# Shaping an antibody against 3-dehydroquinate dehydratase

A tyrosine sits in a loop of bacterial 3-dehydroquinate dehydratase, at a site where loops meet helices. The binder is an antibody Fv, numbered sequentially along its heavy and light chains. All structures and outcomes here are predictions, with no measured affinities behind them.

Target: MAKFLLLNGPNLNLLGTREPQIYGSQTLAQICDTLREQAKAHGHVLEDFQSNAEHELVERVHRASREGIDFILINPGAFTHTSIALRDALLGVAIPFIEVHLSNVHAREPFRHKSYLSDVARGVIMGLGPKGYALALDAAIHLTQKN

Starting binder: VH: QVQLVQSGAEVKKPGSSVKVSCKASGGIFLIYTISWVRQAPGQGLEWMGWIDVFLKKKNYAQKFQGRVIITADESSNTAYMELNSLKSEDTAVYYCAKIKEEESEDLDQMILSGMDIWGQGTMVTVSS VL: DIVLTQTPLSLPVSLGDQASISCRSSQSLLYSKGNNSLHWYLQKPGQSPKLLIYKASNRESGVPDRFSGSGSGTDFTLKISRVEAEDLGVYFCSQNLHNSTYTFGAGTKLELK

Each variant is compared with the parent sequence, the best design so far. The starting binder has no reliably modelled position on the target.

## Heavy Y32Q

Does heavy Y32Q tend to improve or spoil binding? It is predicted to do neither. Swapping this CDR-H1 ring for an amide leaves the placement uncertain, and the parent sequence stays.

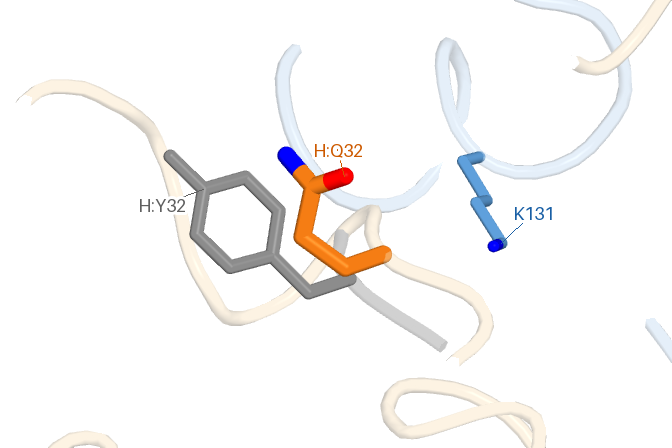
Heavy Y32Q near target K131, with the old side chain gray, the new one orange and target residues blue. These views use one predicted model apiece and draw its polar contacts as dashes; the description keeps to bonds found in a majority of the models.

## Heavy L55H

Does heavy L55H improve recognition of the target? No, predicted recognition worsens. Histidine makes this CDR-H2 position more polar, but neither design docks reliably enough to show why that hurts. The edit is dropped.

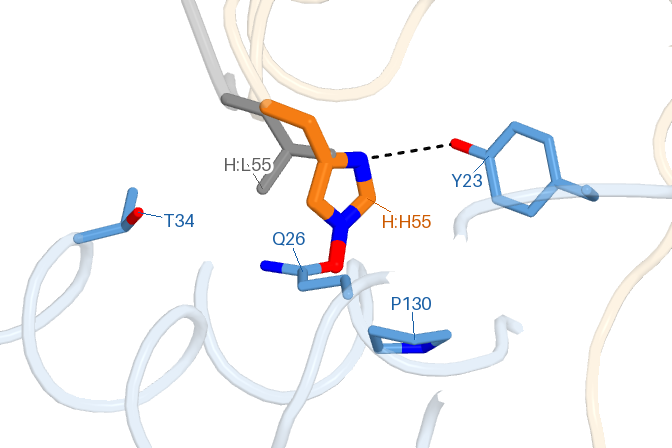
Heavy L55H with target Y23, Q26, T34 and P130.

## Heavy D52S and E103D

Suppose heavy D52S and E103D are introduced: what happens to binding? It is predicted to weaken. CDR-H2 loses a charge and a CDR-H3 acid shortens, but without a settled complex neither can be blamed. Both are discarded.

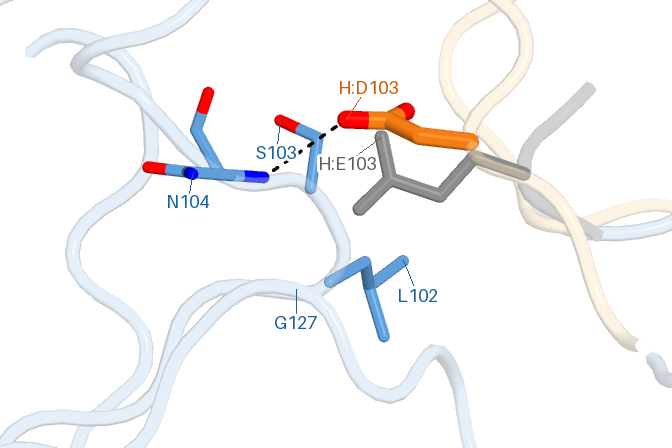
Heavy E103D with target L102, S103, N104 and G127.

## Heavy I31W and F54H, light Y31W

Are heavy I31W, heavy F54H and light Y31W neutral together? No, they are predicted to be detrimental. Both CDR1 loops gain bulk and CDR-H2 gains polarity, with no dependable contacts to explain the result. None is kept.

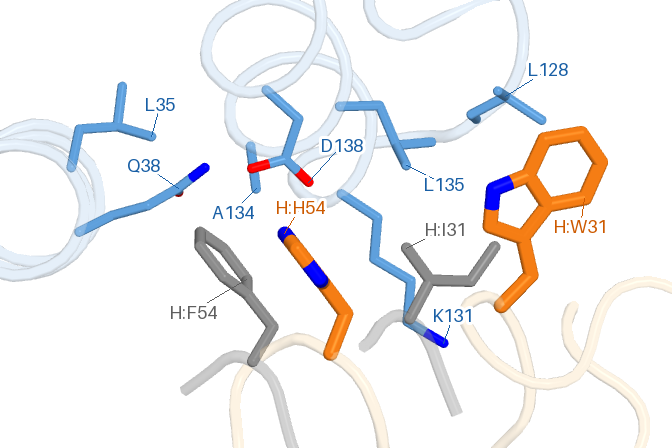
Heavy F54H and I31W with target Q38, K131, A134 and L135.

## Heavy L107S

Does heavy L107S help or hinder binding? It is predicted to help. The complex now takes a credible shape, with this CDR-H3 serine just grazing target S103 and R108. A small polar residue may suit those polar neighbours, though such faint contact explains little. The edit joins the parent sequence.

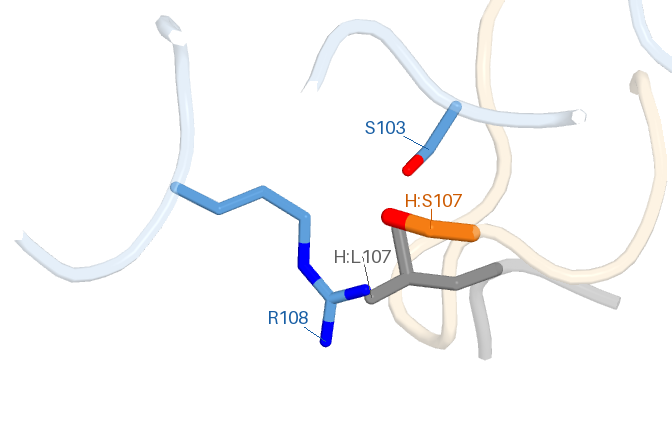
Heavy L107S with target S103 and R108.

## Heavy L55F and Q109R

Do heavy L55F and Q109R confer better recognition? Yes, predicted recognition improves greatly. Heavy L55 rests against target Q26, whereas phenylalanine also reaches target I31, P130 and K131, plausibly filling a largely nonpolar patch. In CDR-H3, the glutamine lies against target Y23 and the arginine against G24.

Heavy W50 and K57 take over from S104 and I111 beside target Y23. Both edits are kept, and their contributions cannot be separated.

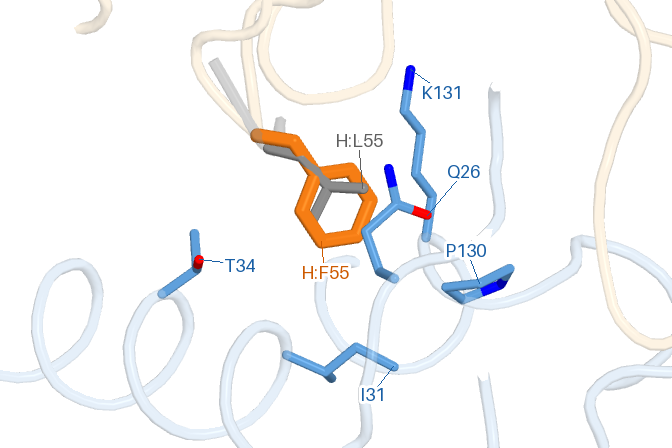
Heavy L55F with target Q26, I31, P130 and K131.

## Heavy D108S

What would heavy D108S do to binding? It is expected to weaken it sharply. The CDR-H3 aspartate lies against target L15, and with serine the complex loses its defined placement. That contact hardly explains so large an effect, so the acid may also support the loop's shape. Aspartate stays.

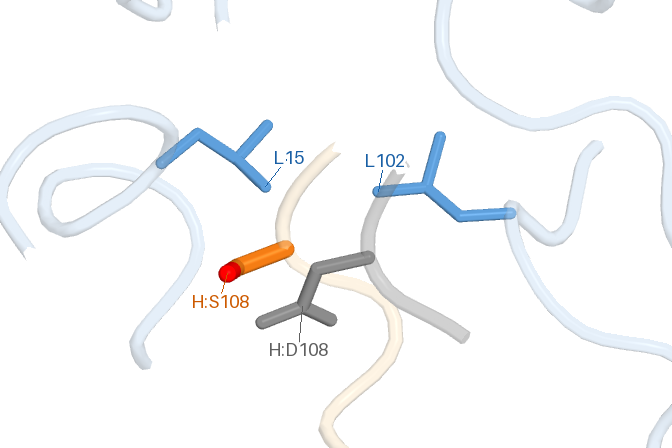
Heavy D108S with target L15 and L102.

## Heavy I28Q, Y32L and E103G

Is combining heavy I28Q, Y32L and E103G a neutral change? No, predicted binding suffers. In CDR-H1, position 28 trades a hydrophobic contact with target L135 for contact with D138, while position 32 still only brushes target K131.

Heavy E103 hydrogen-bonds to the target N104 backbone, whereas glycine merely skims target G127, L128 and G129. Either lost interaction could matter, and the set is dropped.

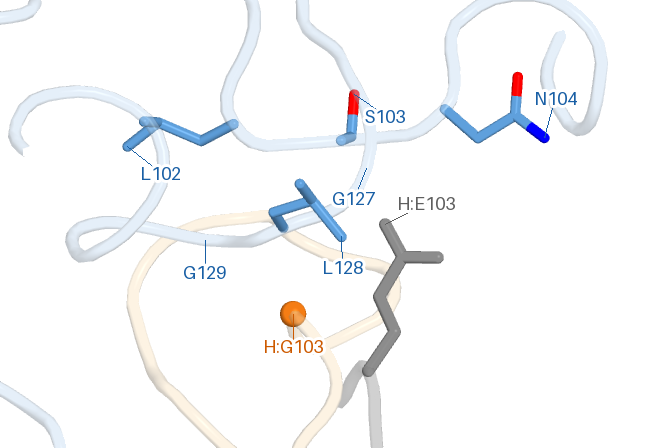
Heavy E103G with target N104, G127, L128 and G129.

## Heavy L30M, F55Q and M110L

Do heavy L30M, F55Q and M110L improve or spoil binding? They are predicted to spoil it badly. In the parent sequence, heavy L30 meets target A134, F55 covers the patch around target P130, and M110 lies along target L128 and G129. The variant has no trustworthy placement. Losing the ring is a plausible but unisolated cause, and all are rejected.

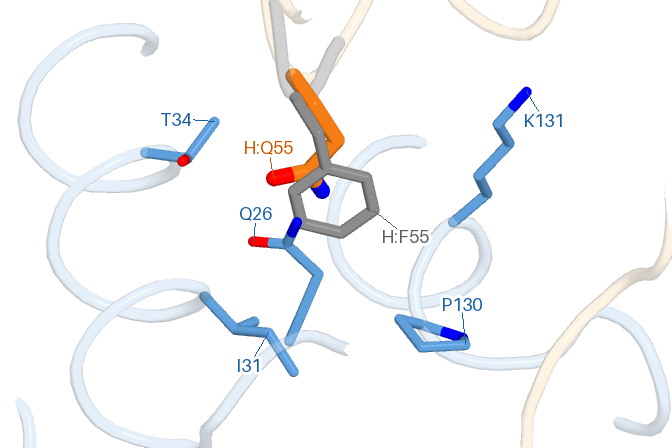
Heavy F55Q with target Q26, I31, P130 and K131.

## Heavy E103F

Does heavy E103F improve recognition? Yes, according to the prediction. The hydrogen bond to the target N104 backbone gives way to a ring against target L102, G129 and P130, a surface that probably favors nonpolar cover over charge.

Nearby, heavy E105 gains a salt bridge with target R108, and the heavy D106 backbone hydrogen-bonds to target R18. The edit is carried forward.

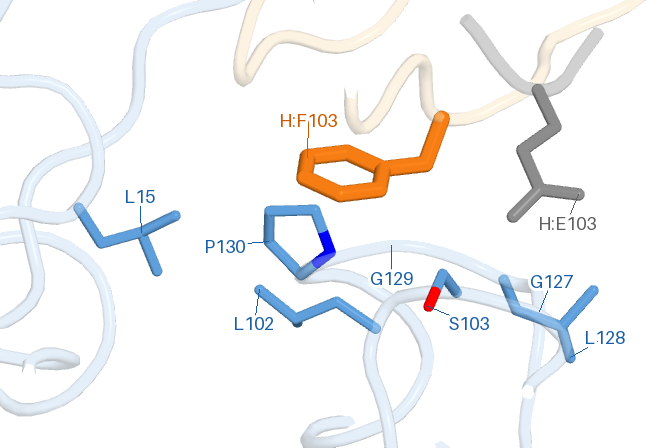
Heavy E103F with target L102, G129 and P130.

## Heavy F55T

Suppose heavy F55T is introduced: how does binding respond? It is expected to weaken. Phenylalanine spans target Q26, I31, T34, P130 and K131, while threonine retains only Q26, apparently too short to cover the patch. The parent sequence stays.

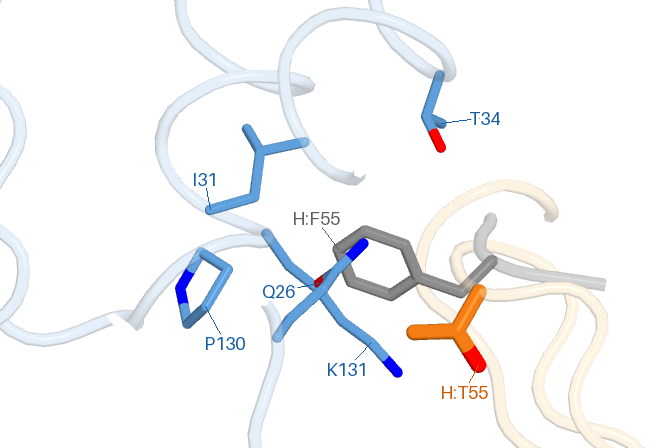
Heavy F55T with target Q26, I31, T34, P130 and K131.

## Heavy E101L, D108E and R109G

Are heavy E101L, D108E and R109G neutral for binding? No, they are predicted to be highly detrimental. In the parent CDR-H3, E101 forms a salt bridge with target K131, D108 touches target L15 and hydrogen-bonds to the G16 backbone, and R109 lies against target I22 and G24.

With two charges removed and an acid lengthened, the variant no longer docks convincingly. Any of these edits could be responsible, and none is kept.

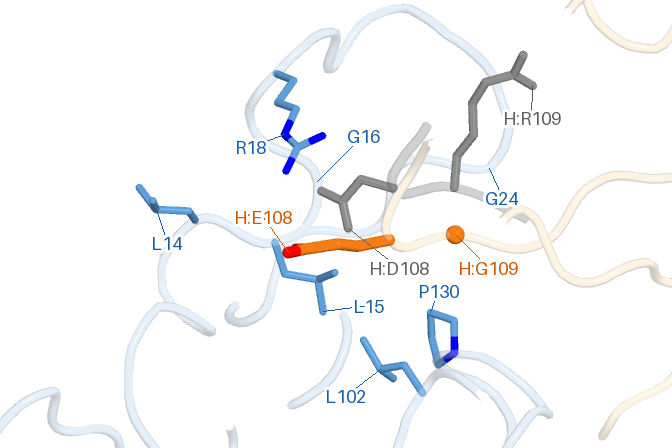
Heavy D108E and R109G, laid onto the parent's pose, with target L15, G16 and G24.

## Heavy F55N

Does heavy F55N tend to help or harm binding? It is predicted to harm it. Like threonine, asparagine keeps only target Q26. Heavy F54 shifts from target L35 and Q38 toward Q26 and P130, but seemingly cannot replace the missing ring. The edit is dropped.

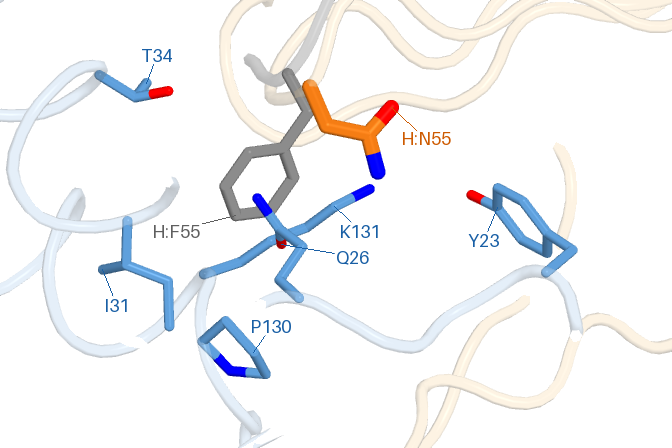
Heavy F55N with target Q26, I31, T34, P130 and K131.

## Heavy I28L and I31V, light L97I

Do heavy I28L, heavy I31V and light L97I confer better recognition? Yes, modelled recognition improves. Leucine at heavy 28 keeps target L135 and adds A134 and D138. Valine at heavy 31 preserves contact with target K131 and L135, including its backbone hydrogen bond to K131. Light 97, in CDR-L3, has no lasting target contact either way.

Heavy L30 also settles against target T34 and Q38. A closer CDR-H1 fit along the helices may explain the gain, though no edit is isolated. All enter the parent sequence.

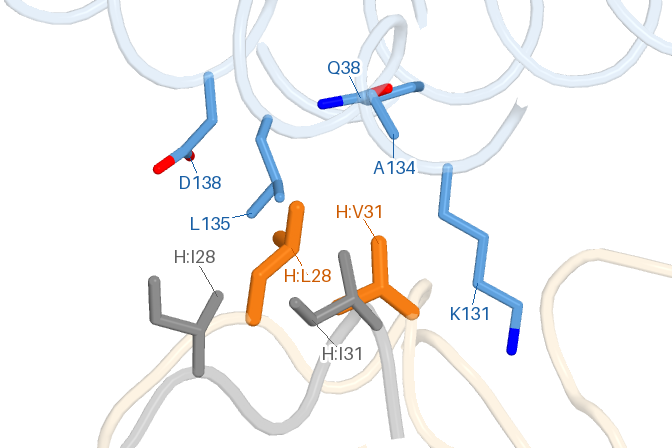
Heavy I31V and I28L with target K131, A134, L135 and D138.

## Heavy L30F and F55E

What would heavy L30F and F55E do to binding? It would be expected to weaken greatly. The ring at heavy 30 leaves target T34 for A134, L135 and D138, perhaps crowding heavy L28, which loses A134 and D138.

Glutamate at heavy 55 keeps target Y23 and Q26 but gives up G24, S25, P130, K131 and the backbone hydrogen bond to Q26. It forms no salt bridge with that lysine. Both edits are discarded.

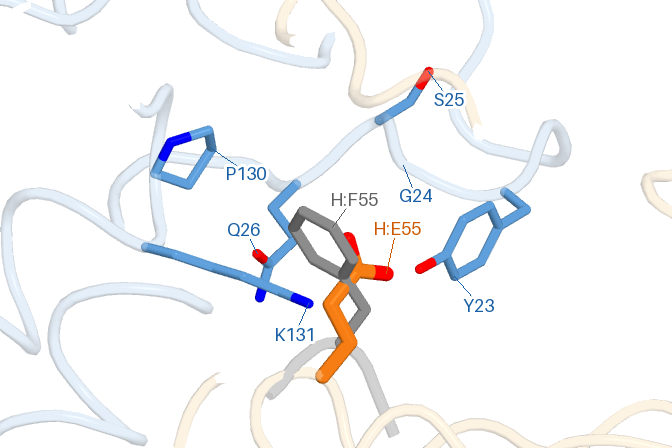
Heavy F55E with target Y23, Q26, P130 and K131.

## Heavy F55Y

Is heavy F55Y a neutral change? No, it is predicted to be detrimental. Tyrosine hydrogen-bonds to the target G24 backbone but loses contact with Y23 and P130. Heavy E101 also loses its hydrogen bond to target Y23, and heavy E105 its salt bridge with target R108. Accommodating the hydroxyl may displace the ring and unsettle the interface. Phenylalanine stays.

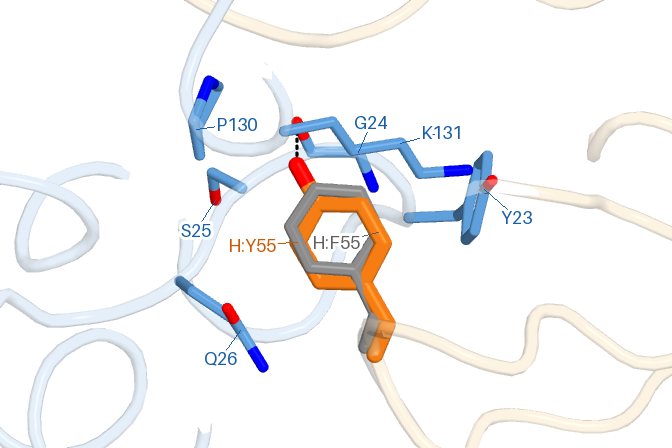
Heavy F55Y with target Y23, G24, Q26 and P130.

## Heavy L30Y and L112I, light N99Y

Do heavy L30Y, heavy L112I and light N99Y improve or spoil binding? They are predicted to spoil it severely. Heavy 30 leaves target T34 and Q38 to hydrogen-bond with D138, while heavy L28 loses its helix contacts, again suggesting crowding. In CDR-H3, isoleucine fails to keep the leucine's contact with target Y23. Light 99 makes no persistent contact before or after. Blame cannot be apportioned, and the set is rejected.

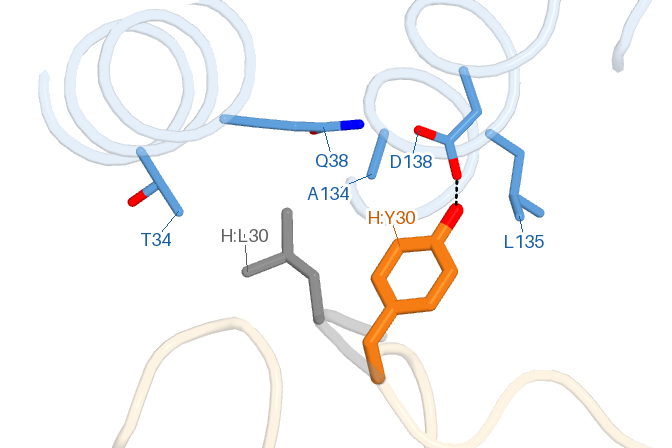
Heavy L30Y with target T34, Q38 and D138.

## What this target wants from a binder

The best design carries heavy I28L, I31V, L55F, E103F, L107S and Q109R, plus light L97I. It has a confidently modelled interface and is predicted to bind far better than the start.

Final binder: VH: QVQLVQSGAEVKKPGSSVKVSCKASGGLFLVYTISWVRQAPGQGLEWMGWIDVFFKKKNYAQKFQGRVIITADESSNTAYMELNSLKSEDTAVYYCAKIKEEFSEDSDRMILSGMDIWGQGTMVTVSS VL: DIVLTQTPLSLPVSLGDQASISCRSSQSLLYSKGNNSLHWYLQKPGQSPKLLIYKASNRESGVPDRFSGSGSGTDFTLKISRVEAEDLGVYFCSQNIHNSTYTFGAGTKLELK

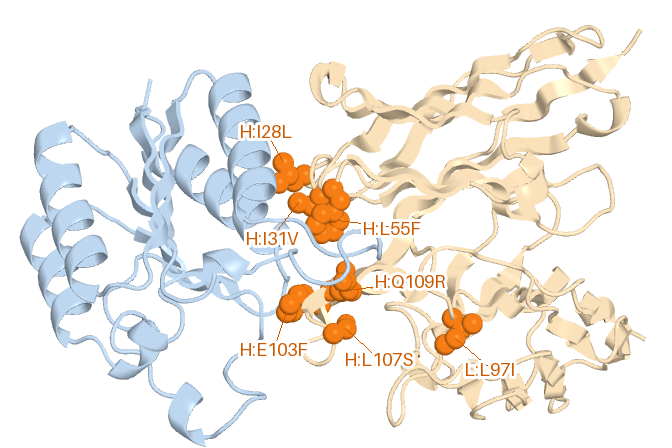
The final complex, with the target pale blue, the binder pale orange and side chains that differ from the start as orange spheres.

The predictions favor a heavy-chain interface with nonpolar cover around target P130, supplied by F54, F55, F103 and M110. Phenylalanine beats threonine, asparagine and tyrosine at heavy 55, and glutamate at heavy 103. Along the target helices, the favored design uses aliphatic residues at heavy 28, 30 and 31.

Polar partners complete the fit. Heavy D52 and E101 each pair with target K131 and hydrogen-bond to Y23, which heavy W50 and L112 flank. Heavy K56 pairs with target E37, heavy E105 pairs with target R108, and heavy R109 hydrogen-bonds to the target backbone at R18, E19 and I22. The predictions also favor serine at heavy 107 and aspartate at heavy 108, although neither holds a steady contact in the final model.

They argue against small or polar residues at heavy 55 and serine at heavy 108. Rings at heavy 30 and loss of the charges at heavy 101 and 109 also look unfavorable, though these appear only alongside other edits.